The target, an elongation of very long chain fatty acids protein 4-like from Cynipoidea (possibly one domain of it): MGLTETYNYYYHEVADPRVKNWPLMGDPWPTLLIIASYLYFVFQYGPQFMKNRPAYELKTFIQFYNLFQVFANAYIVSEFLAVYPDATALRCVTSDPSWNPDAVRALKACYCVTLLKIVDLIETGLFVLRKKKNQISFLHVYHHISTLHFSLALTRYYGGGMAVLYPALNCAVHVTMYSYYFLSSIEGIKEVVHPIKRYITMIQMVQFIFMMLHTLVSLKPSCNFPKLPPCLLFGNLLFNFYLFYNFYKKAYSDPKKTKKGLRDSI

The starting nanobody: QVQLVESGGGLVQAGGSLRLSCAASGSTFSLSNVGWYRQAPGKQRELVAAISGLGQTAYADSVKGRFTLSRDNAKNTVYLQMNSLKPEDTAVYYCNVLDDDEYWGQGTQVTVSS

The predicted pose of the binder on its target:
């Protein structure tokens, strides 16, 4: 196949027809523009714009952003639990391709995950505007871009079944994370919740391990789930775990590094 | 538009097996989502199994564990393997693209005797 035929086959012909008319799902170009704009702002325009300006505080906006994230992630978790209430996503269950209301509900939840991963990019912009350049790490940028790409693949190709465990667990962990961030931004409460910080980091690492174990269920010969996507996801999860573990060692196992926050890891 | 032709029906005793075929035709191989439906006399047509272009499957509760849906994209064909057949499975079986309700083939008759 030529390049044009390969693109049309994988991007249009095998993609889920139920989502083709949803914003961002029909063509790759809007998402690529968003990513390109994100990278340009973070590494070029934003730092230049802020060069001769004092860091913005943005305390009230960040509090609302964190609270929005708590409710948005909780909403998505509730939608996945409504469709898969008895932990059926832990078993080998493939996506229902029909227009069954439950199948479409799960697919819409996957779409909300993709939209939310785009909203997550705002966090890096906040670091730029607050002049927190050392919080803009390779881990931070890679994690955001890779999770956006995998959430797009989920919605376009695997929107339902056992694959929903990944965003459901991620969103559940994010409810905990953003609740912590919101509480830590309130005067007087910050000192009370600060000891919990390393456990938030630990939950995130446990998340990656559990997700990697879940990909092994889909790789079993008895499971009829396509094998290439879980292999790619396992590799990405392992790479994210490696980056995150190195961050954790530097932040919490070295006494000289215990002051650095975990926020830039997600 | 993909044109779908059903085959493989017949008469079988309870507990027996049949394999239905849904052959797709058109200009090139279509990787559309395909569903198998059945319609018993006096009842509405119901979806019993669905398969995506990537091979992901879903089944109605009444057939789960007994029916297996597969596809062979090289032959442009979808197969419904029906095992442990019951008299309640007696119906005309149709295959169709899941996002299109307007075109239906002749179907294939499945009759399960007790």
């Amino acid at each position: 196949m030529g390049l044009t035929e390969t693109y049309n086959y994988y991007y249009h012909e095998v993609a889920d027809p139920r989502v083709k008319n949803w914003p961002l799902m029909g063509d790759p170009w809007p998402t690529l523009l968003i990513i390109a704009s994100y990278l340009y702002f973070v590494f070029q325009y934003g730092p230049q714009f802020m060069k001769n300006r004092p860091a913005y505080e943005l305390k009230t906006f960040i509090q609302f952003y964190n609270l929005f994230q708590v409710f948005a992630n909780a909403y998505i978790v509730s939608e996945f639990l409504a469709v898969y209430p008895d932990a059926t996503a832990l078993r080998c269950v493939t996506s229902d391709p029909s227009w069954n209301p439950d199948a479409v509900r799960a697919l819409k939840a996957c779409y909300c995950v993709t939209l939310l991963k785009i909203v997550d990019l705002i966090e890096t912009g906040l670091f730029v505007l607050r002049k927190k350049k050392n919080q803009i790490s390779f881990l931070h940028v890679y994690h955001h871009i890779s999770t956006l790409h995998f959430s797009l693949a989920l919605t376009r190709y695997y929107g339902g079944g056992m694959a929903v465990l990944y965003p459901a667990l991620n969103c559940a962990v994010h409810v905990t994370m953003y609740s912590y961030y919101f509480l830590s931004s309130i005067e007087g409460i910050k000192e009370v919740v600060h000891p919990i910080k390393r456990y938030i980091t630990m939950i995130q690492m446990v998340q990656f391990i559990f997700m990697m174990l879940h990909t092994l269920v889909s790789l079993k010969p008895s499971c009829n789930f396509p094998k290439l996507p879980p292999c790619l996801l396992f590799g990405n999860l392992l790479f994210n775990f490696y980056l995150f573990y190195n961050f954790y060692k530097k932040a919490y196992s070295d006494p000289k590094k215990t002051k650095k926050g975990l926020r830039d890891s997600i | 538009q993909v044109q779908l032709v059903e085959s493989g029906g017949g008469l079988v005793q309870a507990g027996g097996s049949l394999r239905l075929s849904c052959a797709a035709s058109g200009s090139t191989f279509s990787l559309s989502n395909v569903g198998w439906y059945r319609q018993a006399p006096g009842k509405q047509r119901e979806l019993v199994a669905a398969i995506s272009g990537l091979g992901q499957t879903a089944y109605a509760d009444s057939v789960k564990g007994r029916f297996t849906l597969s596809r062979d994209n090289a032959k442009n064909t979808v197969y419904l393997q029906m095992n442990s057949l019951k008299p309640e499975d007696t119906a005309v079986y149709y295959c169709n693209v899941l996002d299109d309700d307007e075109y239906w083939g002749q179907g294939t008759q499945v009759t399960v005797s007790s």

The site lay on the target's helical residues Y9, E13, V14, P17, K20 and Y157, and on loop residues including T94 to N100, Y158 and P226. The starting binder met it mainly through CDR2, with L54 against target V14, Y157 and Y158, and Q56 hydrogen-bonded to the backbone of target S95 and Y157. Numbering is sequential along each chain rather than by an antibody scheme. All structures and outcomes here were computed, and none was measured.

The first step, L54Y in CDR2, made the modelled interaction much weaker. The leucine had rested against target V14, Y157 and Y158, and with tyrosine the binder could not be placed reliably. A rigid, hydroxyl-tipped ring may have been too bulky for that hydrophobic patch.

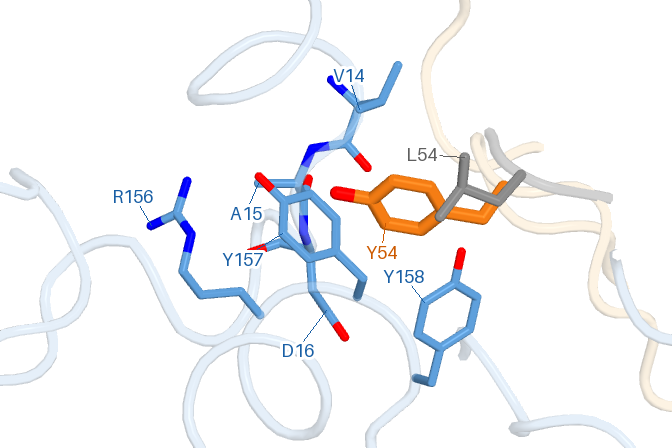
L54Y near target V14, Y157 and Y158, with the old side chain in gray, the new one in orange and target residues in blue. In every panel, a dashed line is a polar contact in that particular model; some don't hold up in repeat predictions, and the text doesn't count them.

G53A, one residue earlier, also weakened the modelled interaction greatly. The glycine had made no consistent contact with the target, yet adding a methyl left no dependable pose. The contacts did not explain the loss.

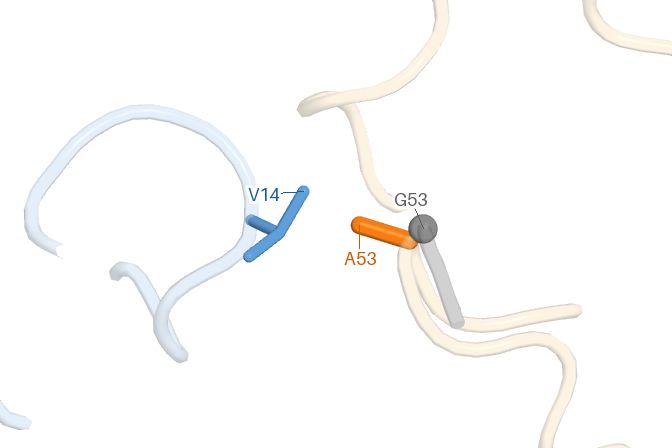
G53A beside target V14.

With S52N in CDR2, the modelled interaction was essentially unchanged. Asparagine lay against target P97 as serine had, so a slightly larger polar group seemed to fit. Binder Q56 picked up contact with target S95 but lost its hold on Y157 and Y158. The starting design remained the running best.

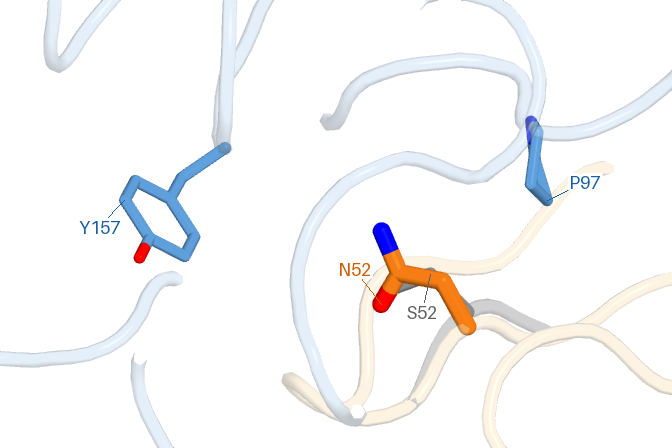
S52N with target P97 and Y157.

L54A left the modelled interaction far weaker, and no credible pose emerged. Alanine keeps the apolar character of leucine but has little of its reach, and probably could not bridge target V14, Y157 and Y158.

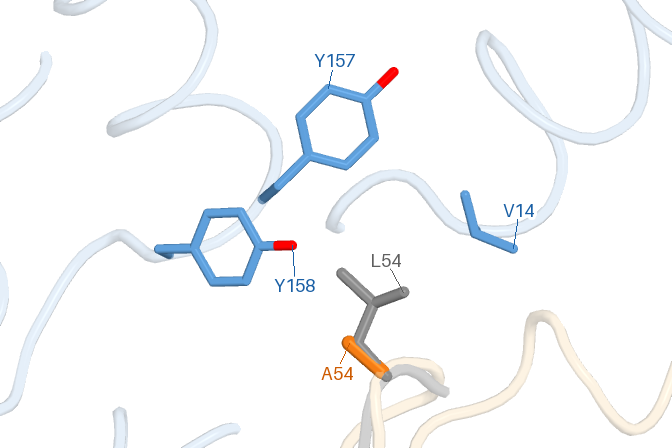
L54A with target V14, Y157 and Y158.

A58K, further along CDR2, brought a large weakening of the modelled interaction. The alanine had sat against target D96, where a lysine might seem a natural charge partner, but the complex no longer settled into a reliable arrangement. There may have been no room for a long side chain so close to the target loop.

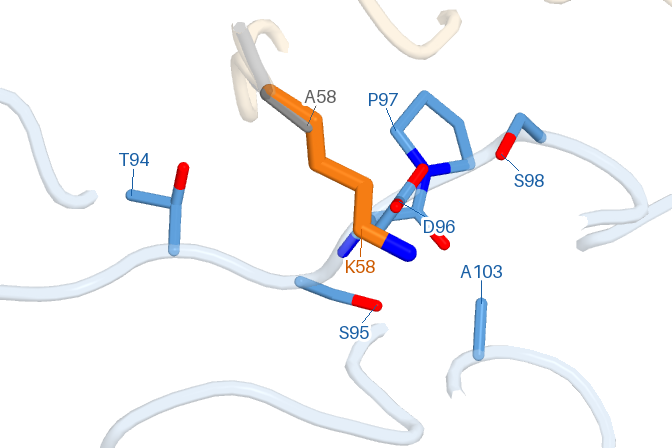
A58K along the target loop from T94 to S98.

In CDR1, N33D made the modelled interaction much weaker. The asparagine had touched target P17, whereas the aspartate variant had no trustworthy pose. The two are nearly the same shape, which points to the new charge or the loss of the amide's hydrogen-bond donor, plausible liabilities near the target's acidic E13 and D16.

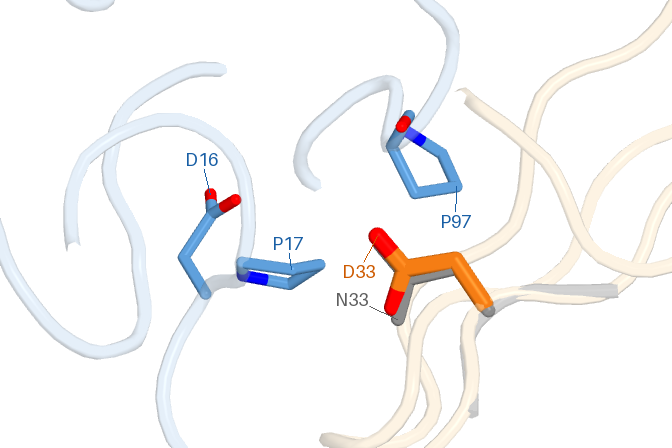
N33D near target D16, P17 and P97.

The modelled interaction got stronger with F29N, also in CDR1. The phenylalanine had only grazed target E13, and the asparagine made no lasting contact, so no new interaction accounted for the gain. Removing the ring may have changed how the loop sat. This variant became the running best.

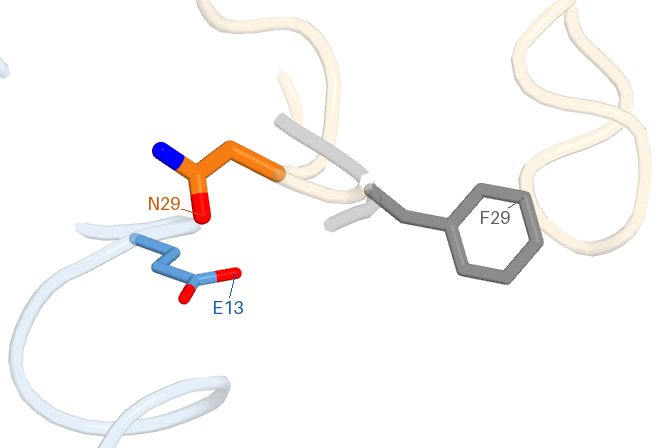
F29N near target E13.

L54Y, tried again with N29 in place, once more left the modelled interaction far weaker. Leucine's packing against target V14, Y157 and Y158 gave way to an uncertain pose, so the altered CDR1 had not made tyrosine acceptable.

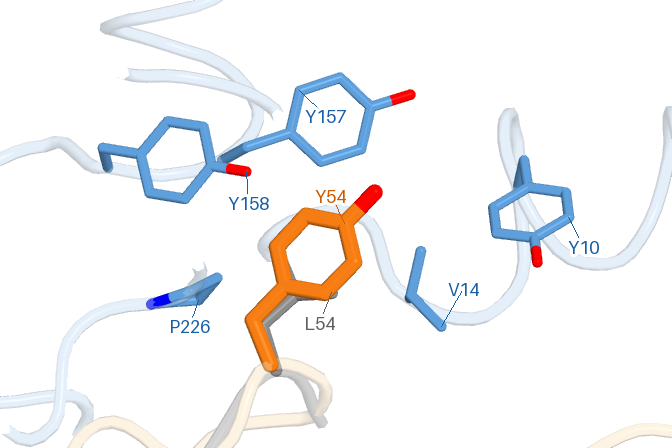
L54Y among target Y10, V14, Y157, Y158 and P226.

L54K likewise weakened the modelled interaction sharply, with no reliable placement of the binder. Lysine has the length that alanine lacks, but it is unbranched and brings a charge toward target V14 and the two tyrosines. Taken together, the substitutions suggested that this patch selects for both leucine's shape and its hydrophobicity.

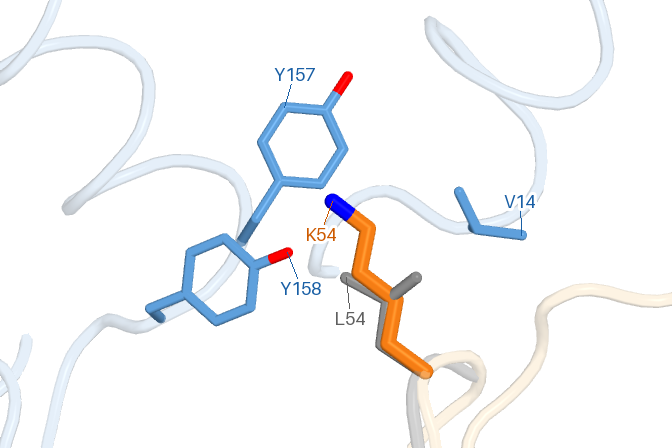
L54K with target V14, Y157 and Y158.

G53A, now made on the N29 background, strengthened the modelled interaction. Where glycine had just brushed target V14, the methyl packed against it, presumably extending the apolar contact made by binder L54, although binder D99 lost contact with target W99. The same change had been very costly in the starting design, so its value apparently depended on CDR1, in a way the contacts did not reveal. The running best now carried N29 and A53.

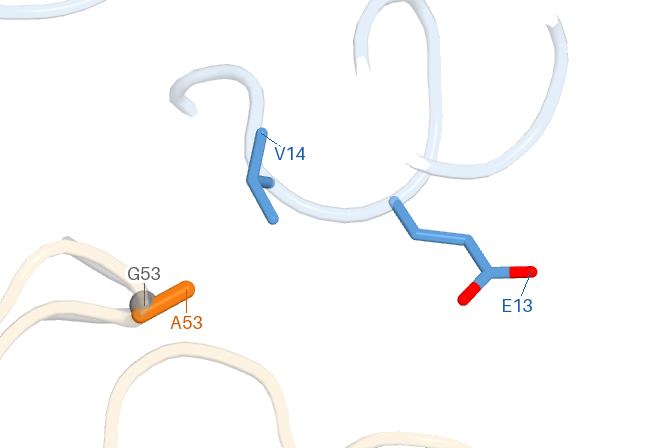
G53A with target E13 and V14.

S32K in CDR1 made no appreciable difference to the modelled interaction. A glancing contact with target P17 became an equally faint one with E13, and binder N33 slipped off target P97. The lysine formed no salt bridge with the glutamate, perhaps because it stayed mostly in solvent, and serine was kept.

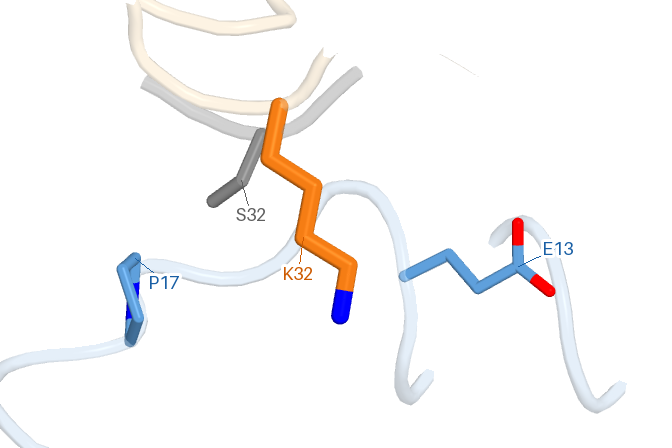
S32K with target E13 and P17.

The modelled interaction became far weaker with Q56W in CDR2. Glutamine had lain against target T94 and Y158 while hydrogen-bonding to the backbone of both S95 and Y157. Tryptophan kept the Y157 bond and Y158 contact and reached P97 and P226, but gave up T94 and S95. Elsewhere, binder D99 regained target W99 and binder N33 lost target P97. The new apolar contacts apparently could not replace an amide linking two stretches of target backbone.

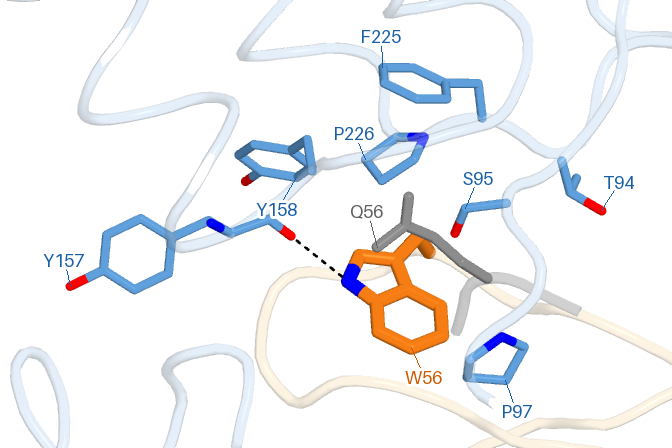
Q56W with target T94, S95, P97, Y157, Y158 and P226.

Q56N also cost the modelled interaction much of its strength. Asparagine still touched target T94 and hydrogen-bonded to S95, but, being a methylene shorter, seemingly could not reach Y157 or Y158. The effects spread as well. Binder L47 gained target S98, while binder S30 lost its hydrogen bond to target E13, and binder N33 and S52 both left target P97.

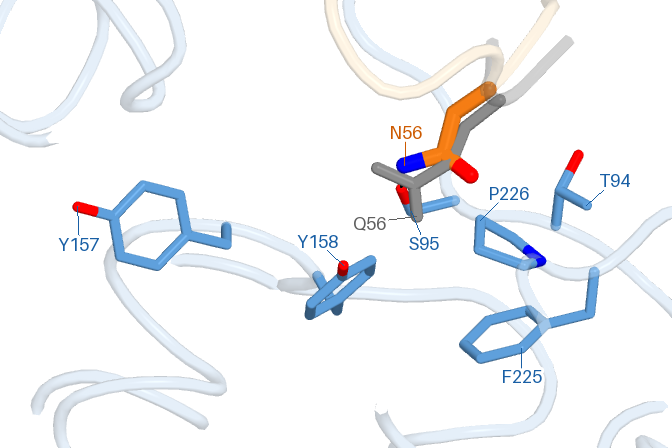
Q56N with target T94, S95, Y157 and Y158.

A58G made the modelled interaction stronger. The alanine had pressed on target D96, while glycine only skimmed D96 and P97, and the gains appeared over in CDR1. Binder L31 formed a backbone hydrogen bond to target Y9, binder S32 packed against target E13, and binder N33 bonded to the E13 backbone. In exchange, S30 lost its bond to target E13 and N33 came off target P17 and P97. Removing the methyl may have let the binder settle at a slightly different angle, which would fit lysine's poor showing here. G58 joined N29 and A53 in the running best.

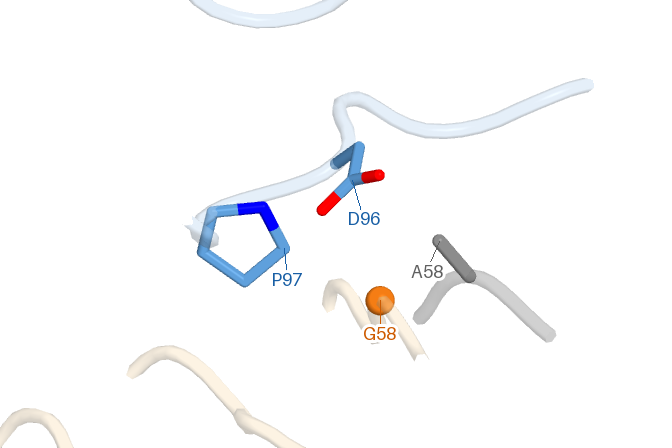
A58G beside target D96 and P97.

In CDR3, D99K weakened the modelled interaction. The aspartate had packed against target P17 and formed a salt bridge with target K20, whereas lysine only brushed target P17 and W99. Binder Q56 gained a hydrogen bond to target S95, and binder A50 lost target S98. Exchanging an ion pair for two like charges was the likeliest cause of the decline.

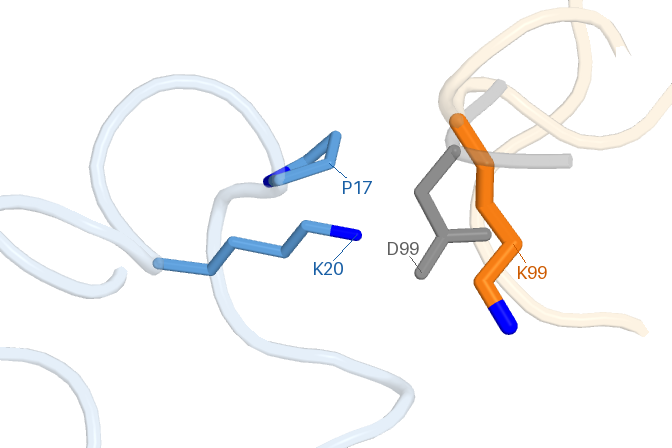
D99K with target P17 and K20.

Q56N, repeated with G58 present, again gave a weaker modelled interaction, though less severely than before. Glutamine here touched target T94 and S95 and still bonded to the backbone of S95 and Y157. Asparagine held only S95, and binder A50 lost target S98. The Y157 bond had vanished on both backgrounds, supporting the idea that reach mattered.

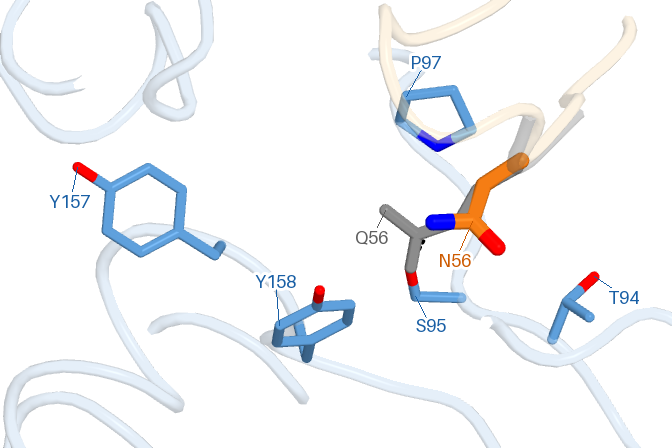
Q56N with target T94, S95, P97, Y157 and Y158.

With S52P the modelled interaction grew much weaker, and no convincing pose remained. The serine had by then been only lightly touching target P97, so lost packing seems an unlikely cause. Since asparagine had been tolerated, proline's constrained backbone and missing amide hydrogen more probably distorted CDR2.

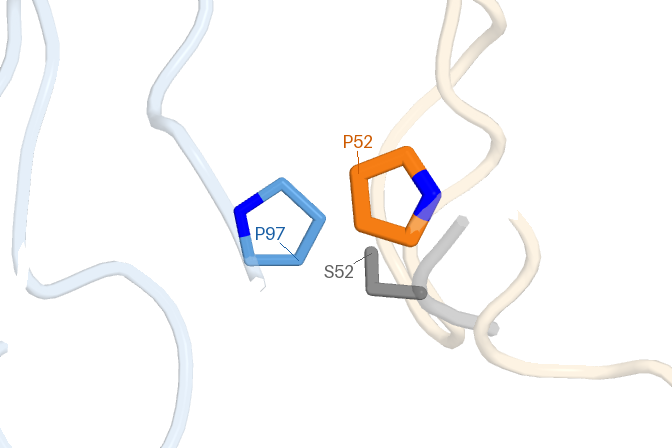
S52P near target P97.

The best design overall carried F29N, G53A and A58G. Its modelled interaction was far stronger than that of the starting nanobody, although the interface was predicted with only moderate confidence.

Its sequence: QVQLVESGGGLVQAGGSLRLSCAASGSTNSLSNVGWYRQAPGKQRELVAAISALGQTGYADSVKGRFTLSRDNAKNTVYLQMNSLKPEDTAVYYCNVLDDDEYWGQGTQVTVSS

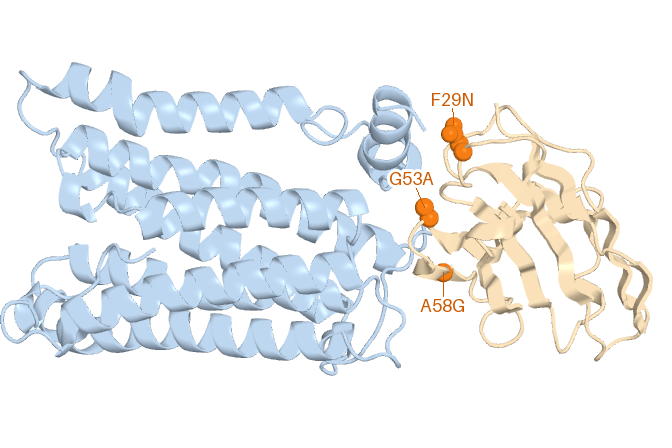
The final complex, with the target in pale blue, the binder in pale orange and side chains that differ from the start as orange spheres.

For this target, the predictions favor an interface built around CDR2. They want leucine at binder position 54 against target V14, Y157 and Y158, and glutamine at 56, long enough to bond to the backbone of both target S95 and Y157. Position 58 does best as glycine beside target D96, and alanine at 53 adds packing on target V14, though it helped only once 29 was asparagine. Outside CDR2, they favor a neutral amide at 33, which in the final model bonded to the target backbone from E13 to A15, and an acid at 99 to pair with target K20. Binder L47, A50 and L98 supply apolar contacts across target P17 and P97 to W99, but were never varied. There is some latitude at 32 and 52, which tolerated lysine and asparagine respectively. The predictions argue against an aromatic, charged or very small residue at 54, a shorter or bulkier one at 56, lysine at 58 or 99, aspartate at 33 and proline at 52.